Engineer: The binder covers a surface of helices and a neighboring loop and strand, where acidic side chains flank a hydrophobic patch. The target is a DUF1797 domain-containing protein from Lactobacillales.

Target sequence: MTSSQLVAIIKRLEAMTEATDNEIQVRRFEKEGVEKCTVTYDKSTETFELTETDTQQHYQFDNIDIVAMEIYDLIQ

Starting minibinder, 93 residues: SLFDEEDVERAFRHLAVLTKLFAQDNPGASDAEIKAYQMEAIPRFGRTLGARSSREQKEFVRQFRSIVESRVRGEFGKHYPILEAAIEELLAQ

Structure prediction before any mutation:
């Protein structure tokens, strides 16, 4: 079940937590060129916020593995 | 119940995938190390679903156990007995 796509998502999220140039990091995640969500990392709160593009609903996560699974589900 | 069954089931499926990833990333991991991973991950799913107090976290773990008991073991494979131990230890705390 574990795929290279999930590993790639985790590595992108790790890079967001390691970035030093901005307090807020933002990444878009797509399926076949179509945006499915945007993920924001706030360094001061150590929290990810996922915004689902189709619904504009916001979800907050304090754990990288959990948000990675939500992203993975959205881009399948 | 405090938690939507579909949300608890999704947490179960996600933990199965994450456990396999942890084992792949840590090929020498002992059963104790895998259990420790699961014991840390399960409460985080509870927090994501809104569990804040100790009581709410225990309720999440009880509902999580109910899903585990009703589901086919295949999603966890050889890690299923480890998961059972993690759940029981969390409930004993």
């Amino acid at each position: 079940m574990t795929s290279s796509q999930l590993v790639a998502i985790i590595k992108r999220l790790e890079a967001m937590t390691e970035a030093t140039d901005n307090e807020i990091q933002v990444r878009r995640f797509e399926k076949e060129g179509v945006e499915k969500c945007t993920v924001t990392y706030d360094k001061s709160t150590e929290t990810f916020e996922l915004t689902e593009t189709d619904t504009q609903q916001h979800y907050q996560f304090d754990n990288i593995d959990i948000v990675a699974m939500e992203i993975y589900d959205l881009i399948q | 119940s405090l938690f939507d069954e579909e949300d608890v089931e999704r947490a179960f499926r996600h933990l199965a995938v994450l456990t396999k990833l942890f084992a792949q990333d840590n090929p020498g991991a002992s059963d104790a190390e895998i259990k420790a991973y699961q014991m840390e991950a399960i409460p985080r799913f509870g927090r994501t679903l809104g569990a804040r107090s100790s009581r709410e976290q225990k309720e999440f773990v009880r509902q999580f156990r109910s899903i585990v008991e009703s589901r086919v073991r295949g999603e966890f494979g050889k890690h299923y007995p480890i998961l059972e131990a993690a759940i029981e230890e969390l409930l004993a705390q």

Analyst: All structures and binding effects here are computed, not measured. The binder meets that surface with helices 1 and 2. Each trial mutates the working design, the best so far, and is compared with it.

Engineer: What does p.His14Ile do? In helix 1, the histidine rests against target Met69 and Glu70 and hydrogen-bonds to Asp73.

Analyst: Predicted affinity is far lower, so His14 stays. No reliable binding arrangement emerges, perhaps because isoleucine offers the acidic residues no hydrogen bond.

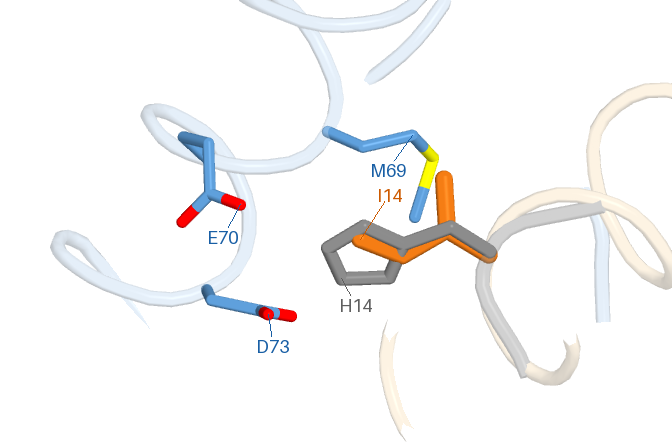
Binder p.His14Ile, overlaid on the earlier pose, with the old side chain gray, the new one orange, and target Met69, Glu70 and Asp73 blue. These views use one predicted model apiece and draw its polar contacts as dashes; the text goes by what most predictions agree on, which may be fewer bonds.

Engineer: And p.Leu18Phe, one helical turn along, where leucine lies against target Asp65 and Met69?

Analyst: It comes out far behind in the prediction and is dropped. The binder's placement becomes uncertain; the ring may be too bulky here.

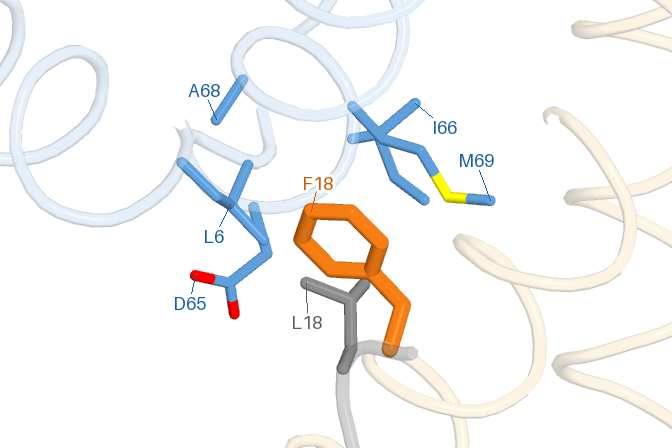
Binder p.Leu18Phe with target Leu6, Asp65, Ile66, Ala68 and Met69.

Engineer: In helix 1, Arg10 forms a salt bridge with target Glu70. What about p.Arg10His?

Analyst: The predicted effect is strongly negative, so arginine remains. There is no dependable complex to inspect, but histidine, shorter and mostly neutral, probably cannot sustain that bridge.

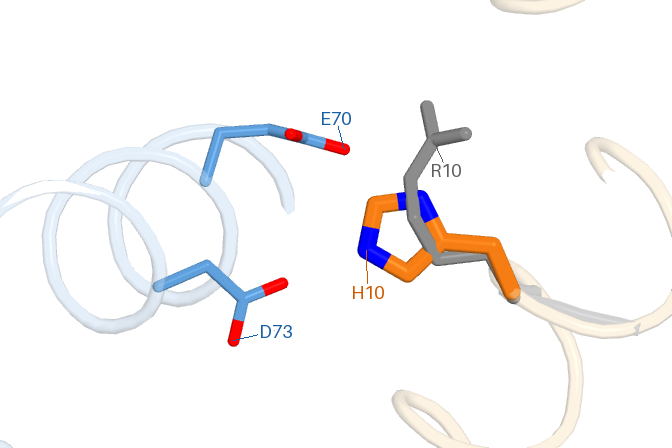
Binder p.Arg10His on the earlier pose, with target Glu70 and Asp73.

Engineer: In helix 2, p.Arg44Leu replaces an arginine that leans on target Asn63. How does it fare?

Analyst: Predicted affinity is much lower, and the mutation is discarded. The variant finds no convincing fit, possibly because a hydrophobic side chain suits this polar loop poorly.

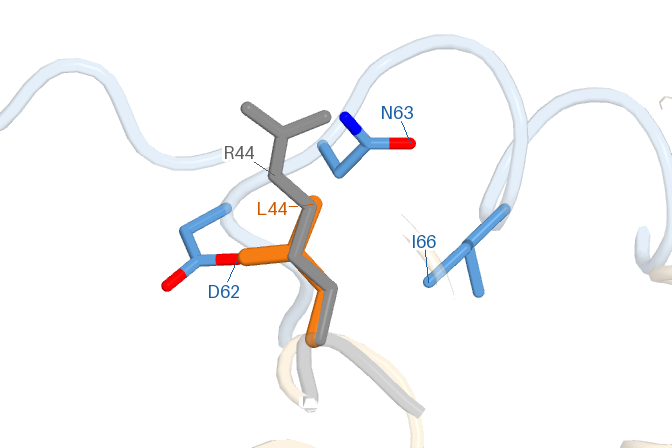
Binder p.Arg44Leu on the earlier pose, with target Asp62, Asn63 and Ile66.

Engineer: What if p.Leu18Val shortens the side chain touching target Asp65 and Met69?

Analyst: That falls far behind in the prediction, leaving the starting design in place. How it would bind is unclear; valine may not reach leucine's partners, and it favors helices less.

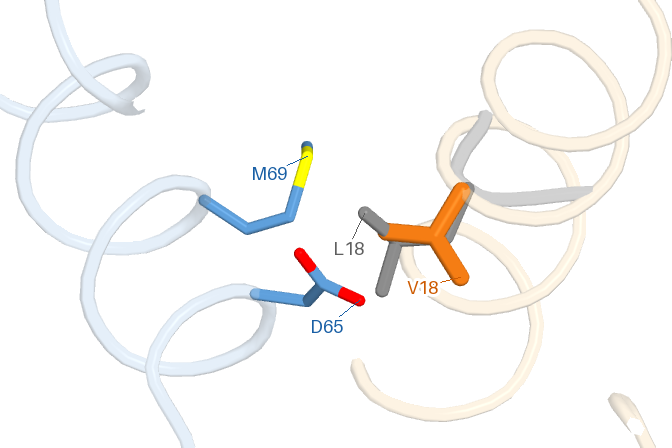
Binder p.Leu18Val on the earlier pose, with target Asp65 and Met69.

Engineer: Phe45 in helix 2 presses against target Ile66. What happens with p.Phe45Met?

Analyst: Predicted affinity is higher, and Met45 joins the working design. It touches the same Ile66, so the contacts alone do not explain the gain. A flexible chain may fit there more easily than a ring.

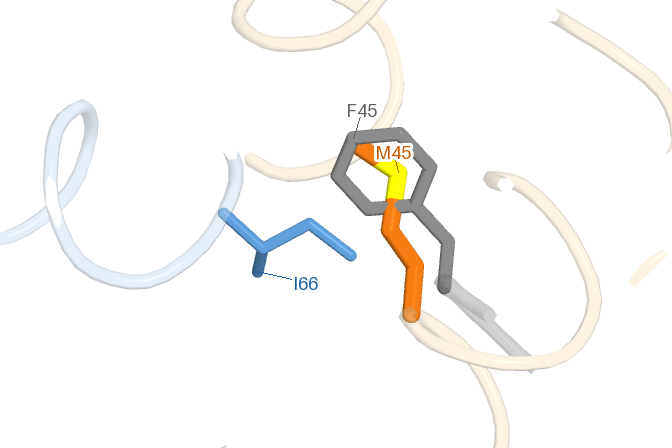
Binder p.Phe45Met with target Ile66.

Engineer: And p.Asp25Gln, where the helix 1 aspartate has no consistent target contact?

Analyst: The predicted effect is positive, so Gln25 is carried forward. It grazes target Val7. Binder Leu21 trades target Thr2 for Leu6 and Val7, binder Gln24 loses its hydrogen bond to Thr2, and binder Arg10 gains a salt bridge to target Asp73. The new packing may help, as may shedding negative charge against an acidic target.

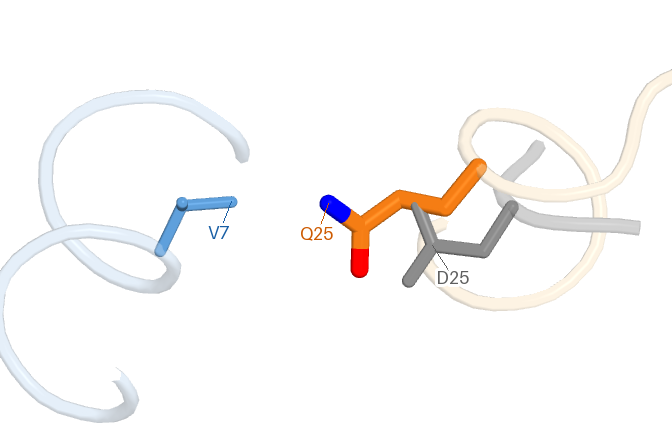
Binder p.Asp25Gln with target Val7.

Engineer: Binder Leu18 still meets target Asp65 and Met69. How does p.Leu18Val do in this background?

Analyst: Again the predicted effect is strongly negative, and leucine stays. The complex is uncertain once more, suggesting that the adopted mutations cannot compensate for valine's shorter reach.

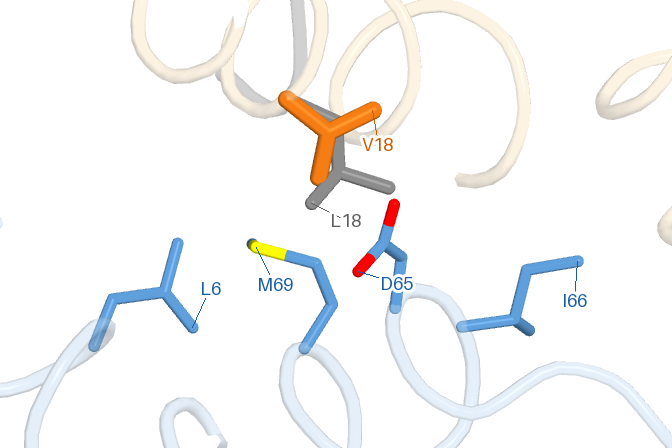
Binder p.Leu18Val with target Leu6, Asp65, Ile66 and Met69.

Engineer: Binder Arg44 now touches target Asn63, forms a salt bridge with Asp62 and hydrogen-bonds to that aspartate's backbone. What does p.Arg44Thr do?

Analyst: It comes out behind in the prediction and is set aside. Threonine sits against target Asn63 and Ile66, while binder Leu21 loses target Val7. Giving up the polar links to Asp62 is the likely cost.

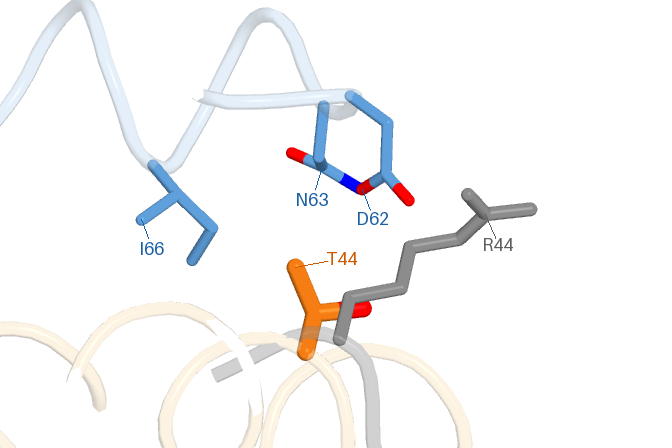
Binder p.Arg44Thr with target Asp62, Asn63 and Ile66.

Engineer: How about p.Gln25Ile, replacing the glutamine that brushes target Val7?

Analyst: Predicted affinity is lower, so glutamine is retained. Isoleucine makes no lasting target contact. This peripheral position may prefer a longer, neutral, polar side chain.

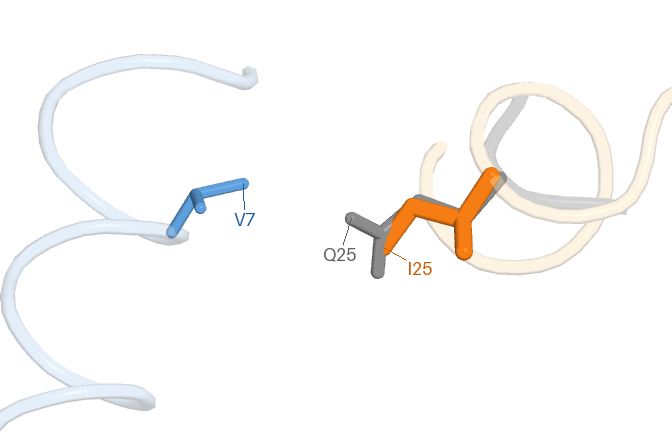
Binder p.Gln25Ile with target Val7.

Engineer: With p.Leu18Met, an unbranched chain replaces the leucine against target Asp65 and Met69. What follows?

Analyst: A large negative effect is predicted, and Leu18 is kept. The binder cannot be placed with confidence. Taken with phenylalanine and valine, this suggests that leucine's shape matters beyond its hydrophobicity.

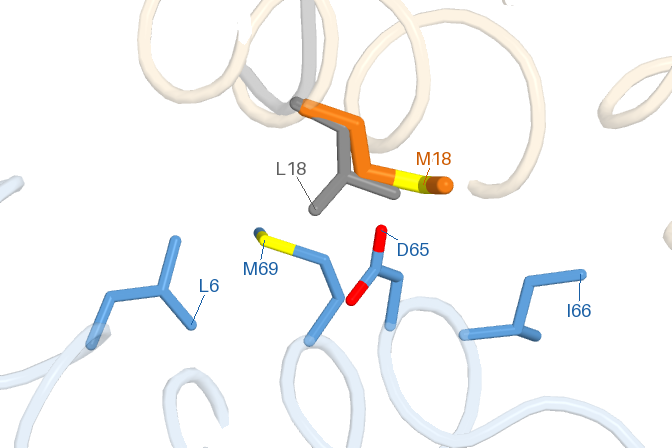
Binder p.Leu18Met on the earlier pose, with target Leu6, Asp65, Ile66 and Met69.

Engineer: What about p.Arg44Ser, replacing the arginine that engages target Asp62 and Asn63?

Analyst: It comes out ahead in the prediction and becomes the working design. Serine hydrogen-bonds to Asp62, binder Leu18 gains target Ile66, and binder Thr48 hydrogen-bonds to the backbone of target Gln60. A small residue may let the helices settle closer while preserving the Asp62 link that threonine lacks.

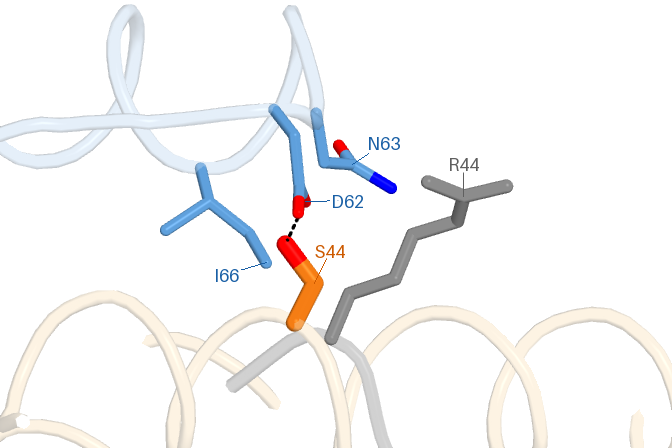
Binder p.Arg44Ser with target Asp62, Asn63 and Ile66.

Engineer: Arg47 in helix 2 makes a salt bridge to target Asp62. And p.Arg47Tyr?

Analyst: Predicted affinity is essentially unchanged, so arginine stays. Tyrosine lies along target Gln60, Phe61 and Asp62; binder Ser44 gains target Asn63, while binder Leu18 loses target Ile66. The added packing may roughly offset what is lost.

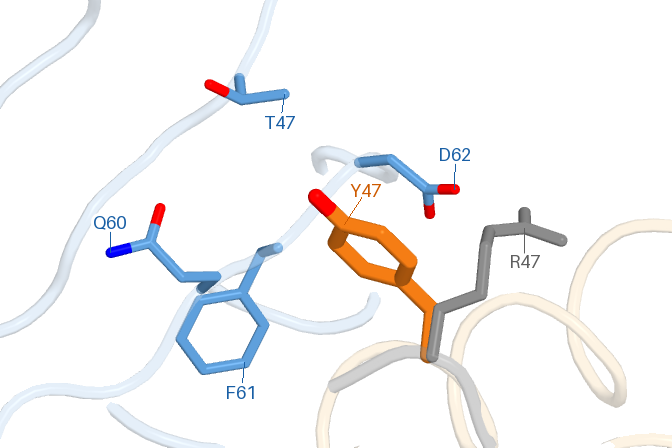
Binder p.Arg47Tyr with target Thr47, Gln60, Phe61 and Asp62.

Engineer: Binder His14 now nestles against target Met69, Glu70 and Asp73, hydrogen-bonding to the aspartate. How does p.His14Arg fare?

Analyst: The predicted effect is negative, and it is not adopted. Arginine touches Met69 and Glu70 and forms salt bridges with Glu70 and Asp73. However, binder Arg10 loses its Glu70 bridge and binder Leu18 loses target Ile66, so the arginines may be competing.

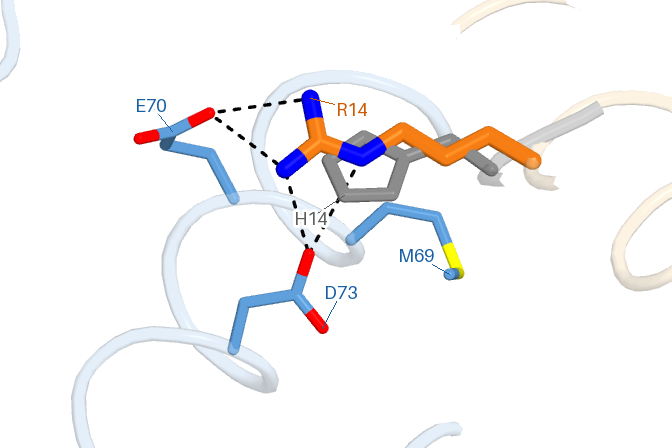
Binder p.His14Arg with target Met69, Glu70 and Asp73.

Engineer: And p.His14Tyr, replacing the same histidine against target Met69, Glu70 and Asp73?

Analyst: Predicted affinity is higher, and Tyr14 enters the working design. It keeps that packing and hydrogen-bonds to both Glu70 and Asp73, while binder Arg13 gains a salt bridge to Asp73. The site seems to suit a ring that can donate a hydrogen bond, which neither isoleucine nor arginine provides.

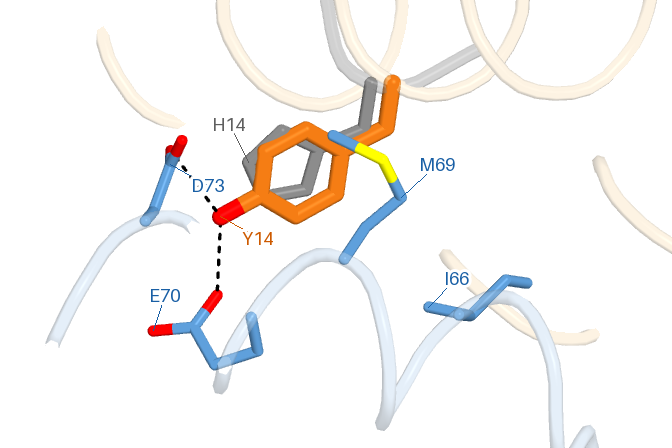
Binder p.His14Tyr with target Ile66, Met69, Glu70 and Asp73.

Engineer: Glu75 in binder helix 3 has no persistent contact with the target. What does p.Glu75Met do?

Analyst: It comes out behind in the prediction, so glutamate remains. Methionine does not engage the target either, and the contacts leave this result unexplained.

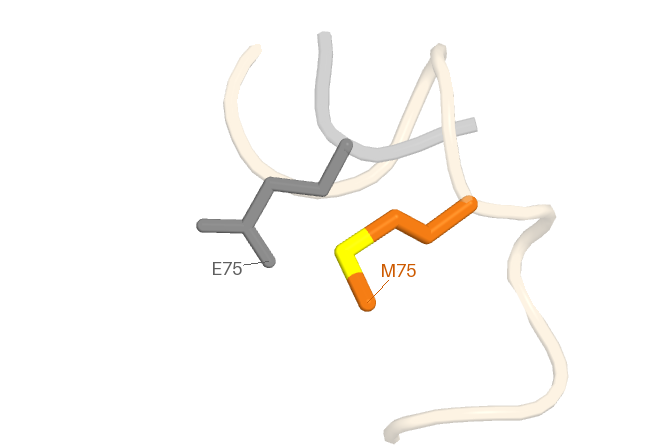
Binder p.Glu75Met, with no target residue near enough to draw.

Engineer: Which design ranks highest overall?

Analyst: The one carrying p.His14Tyr/p.Asp25Gln/p.Arg44Ser/p.Phe45Met. It comes out far ahead of the start in the prediction, with a confidently modelled interface.

Its sequence: SLFDEEDVERAFRYLAVLTKLFAQQNPGASDAEIKAYQMEAIPSMGRTLGARSSREQKEFVRQFRSIVESRVRGEFGKHYPILEAAIEELLAQ

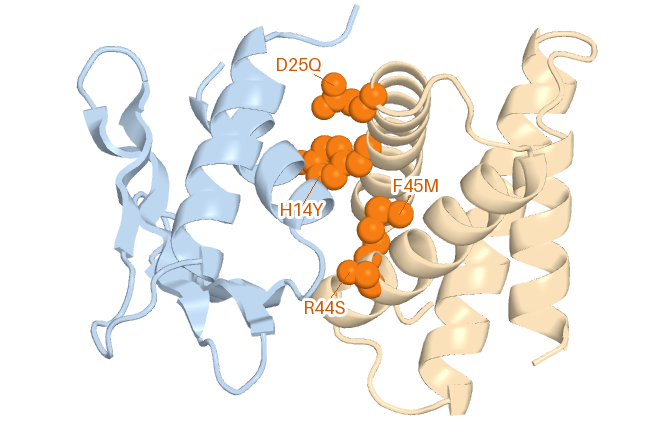
The whole final complex, with the target pale blue, the binder pale orange and side chains that differ from the start as orange spheres.

Engineer: So what does this target want from a binder?

Analyst: On binder helix 1, the predictions favor Leu18 against target Asp65, Ile66 and Met69, and a hydrogen-bonding ring, preferably tyrosine, at position 14. Binder Arg10 and Arg13 pair with target Glu70 and Asp73, respectively, and neutral, polar Gln25 suits the edge. Hydrophobic binder Val17 covers target Met69, and binder Leu21 covers target Leu6 and Val7.

On helix 2, they favor small, polar Ser44 bonding to target Asp62 and flexible Met45 against target Ile66, while position 47 accepts arginine or tyrosine. Binder Tyr37 and Thr48 hydrogen-bond to target Asp65 and the Gln60 backbone. Their roles, like those of binder Arg13, Val17 and Leu21, rest on modelled contacts alone.

The predictions argue against phenylalanine, valine or methionine at binder position 18, histidine at 10, isoleucine or arginine at 14, leucine or threonine at 44, aspartate or isoleucine at 25, and methionine at 75. Even on this acidic surface, extra positive charge appears to be no substitute for a side chain that fits.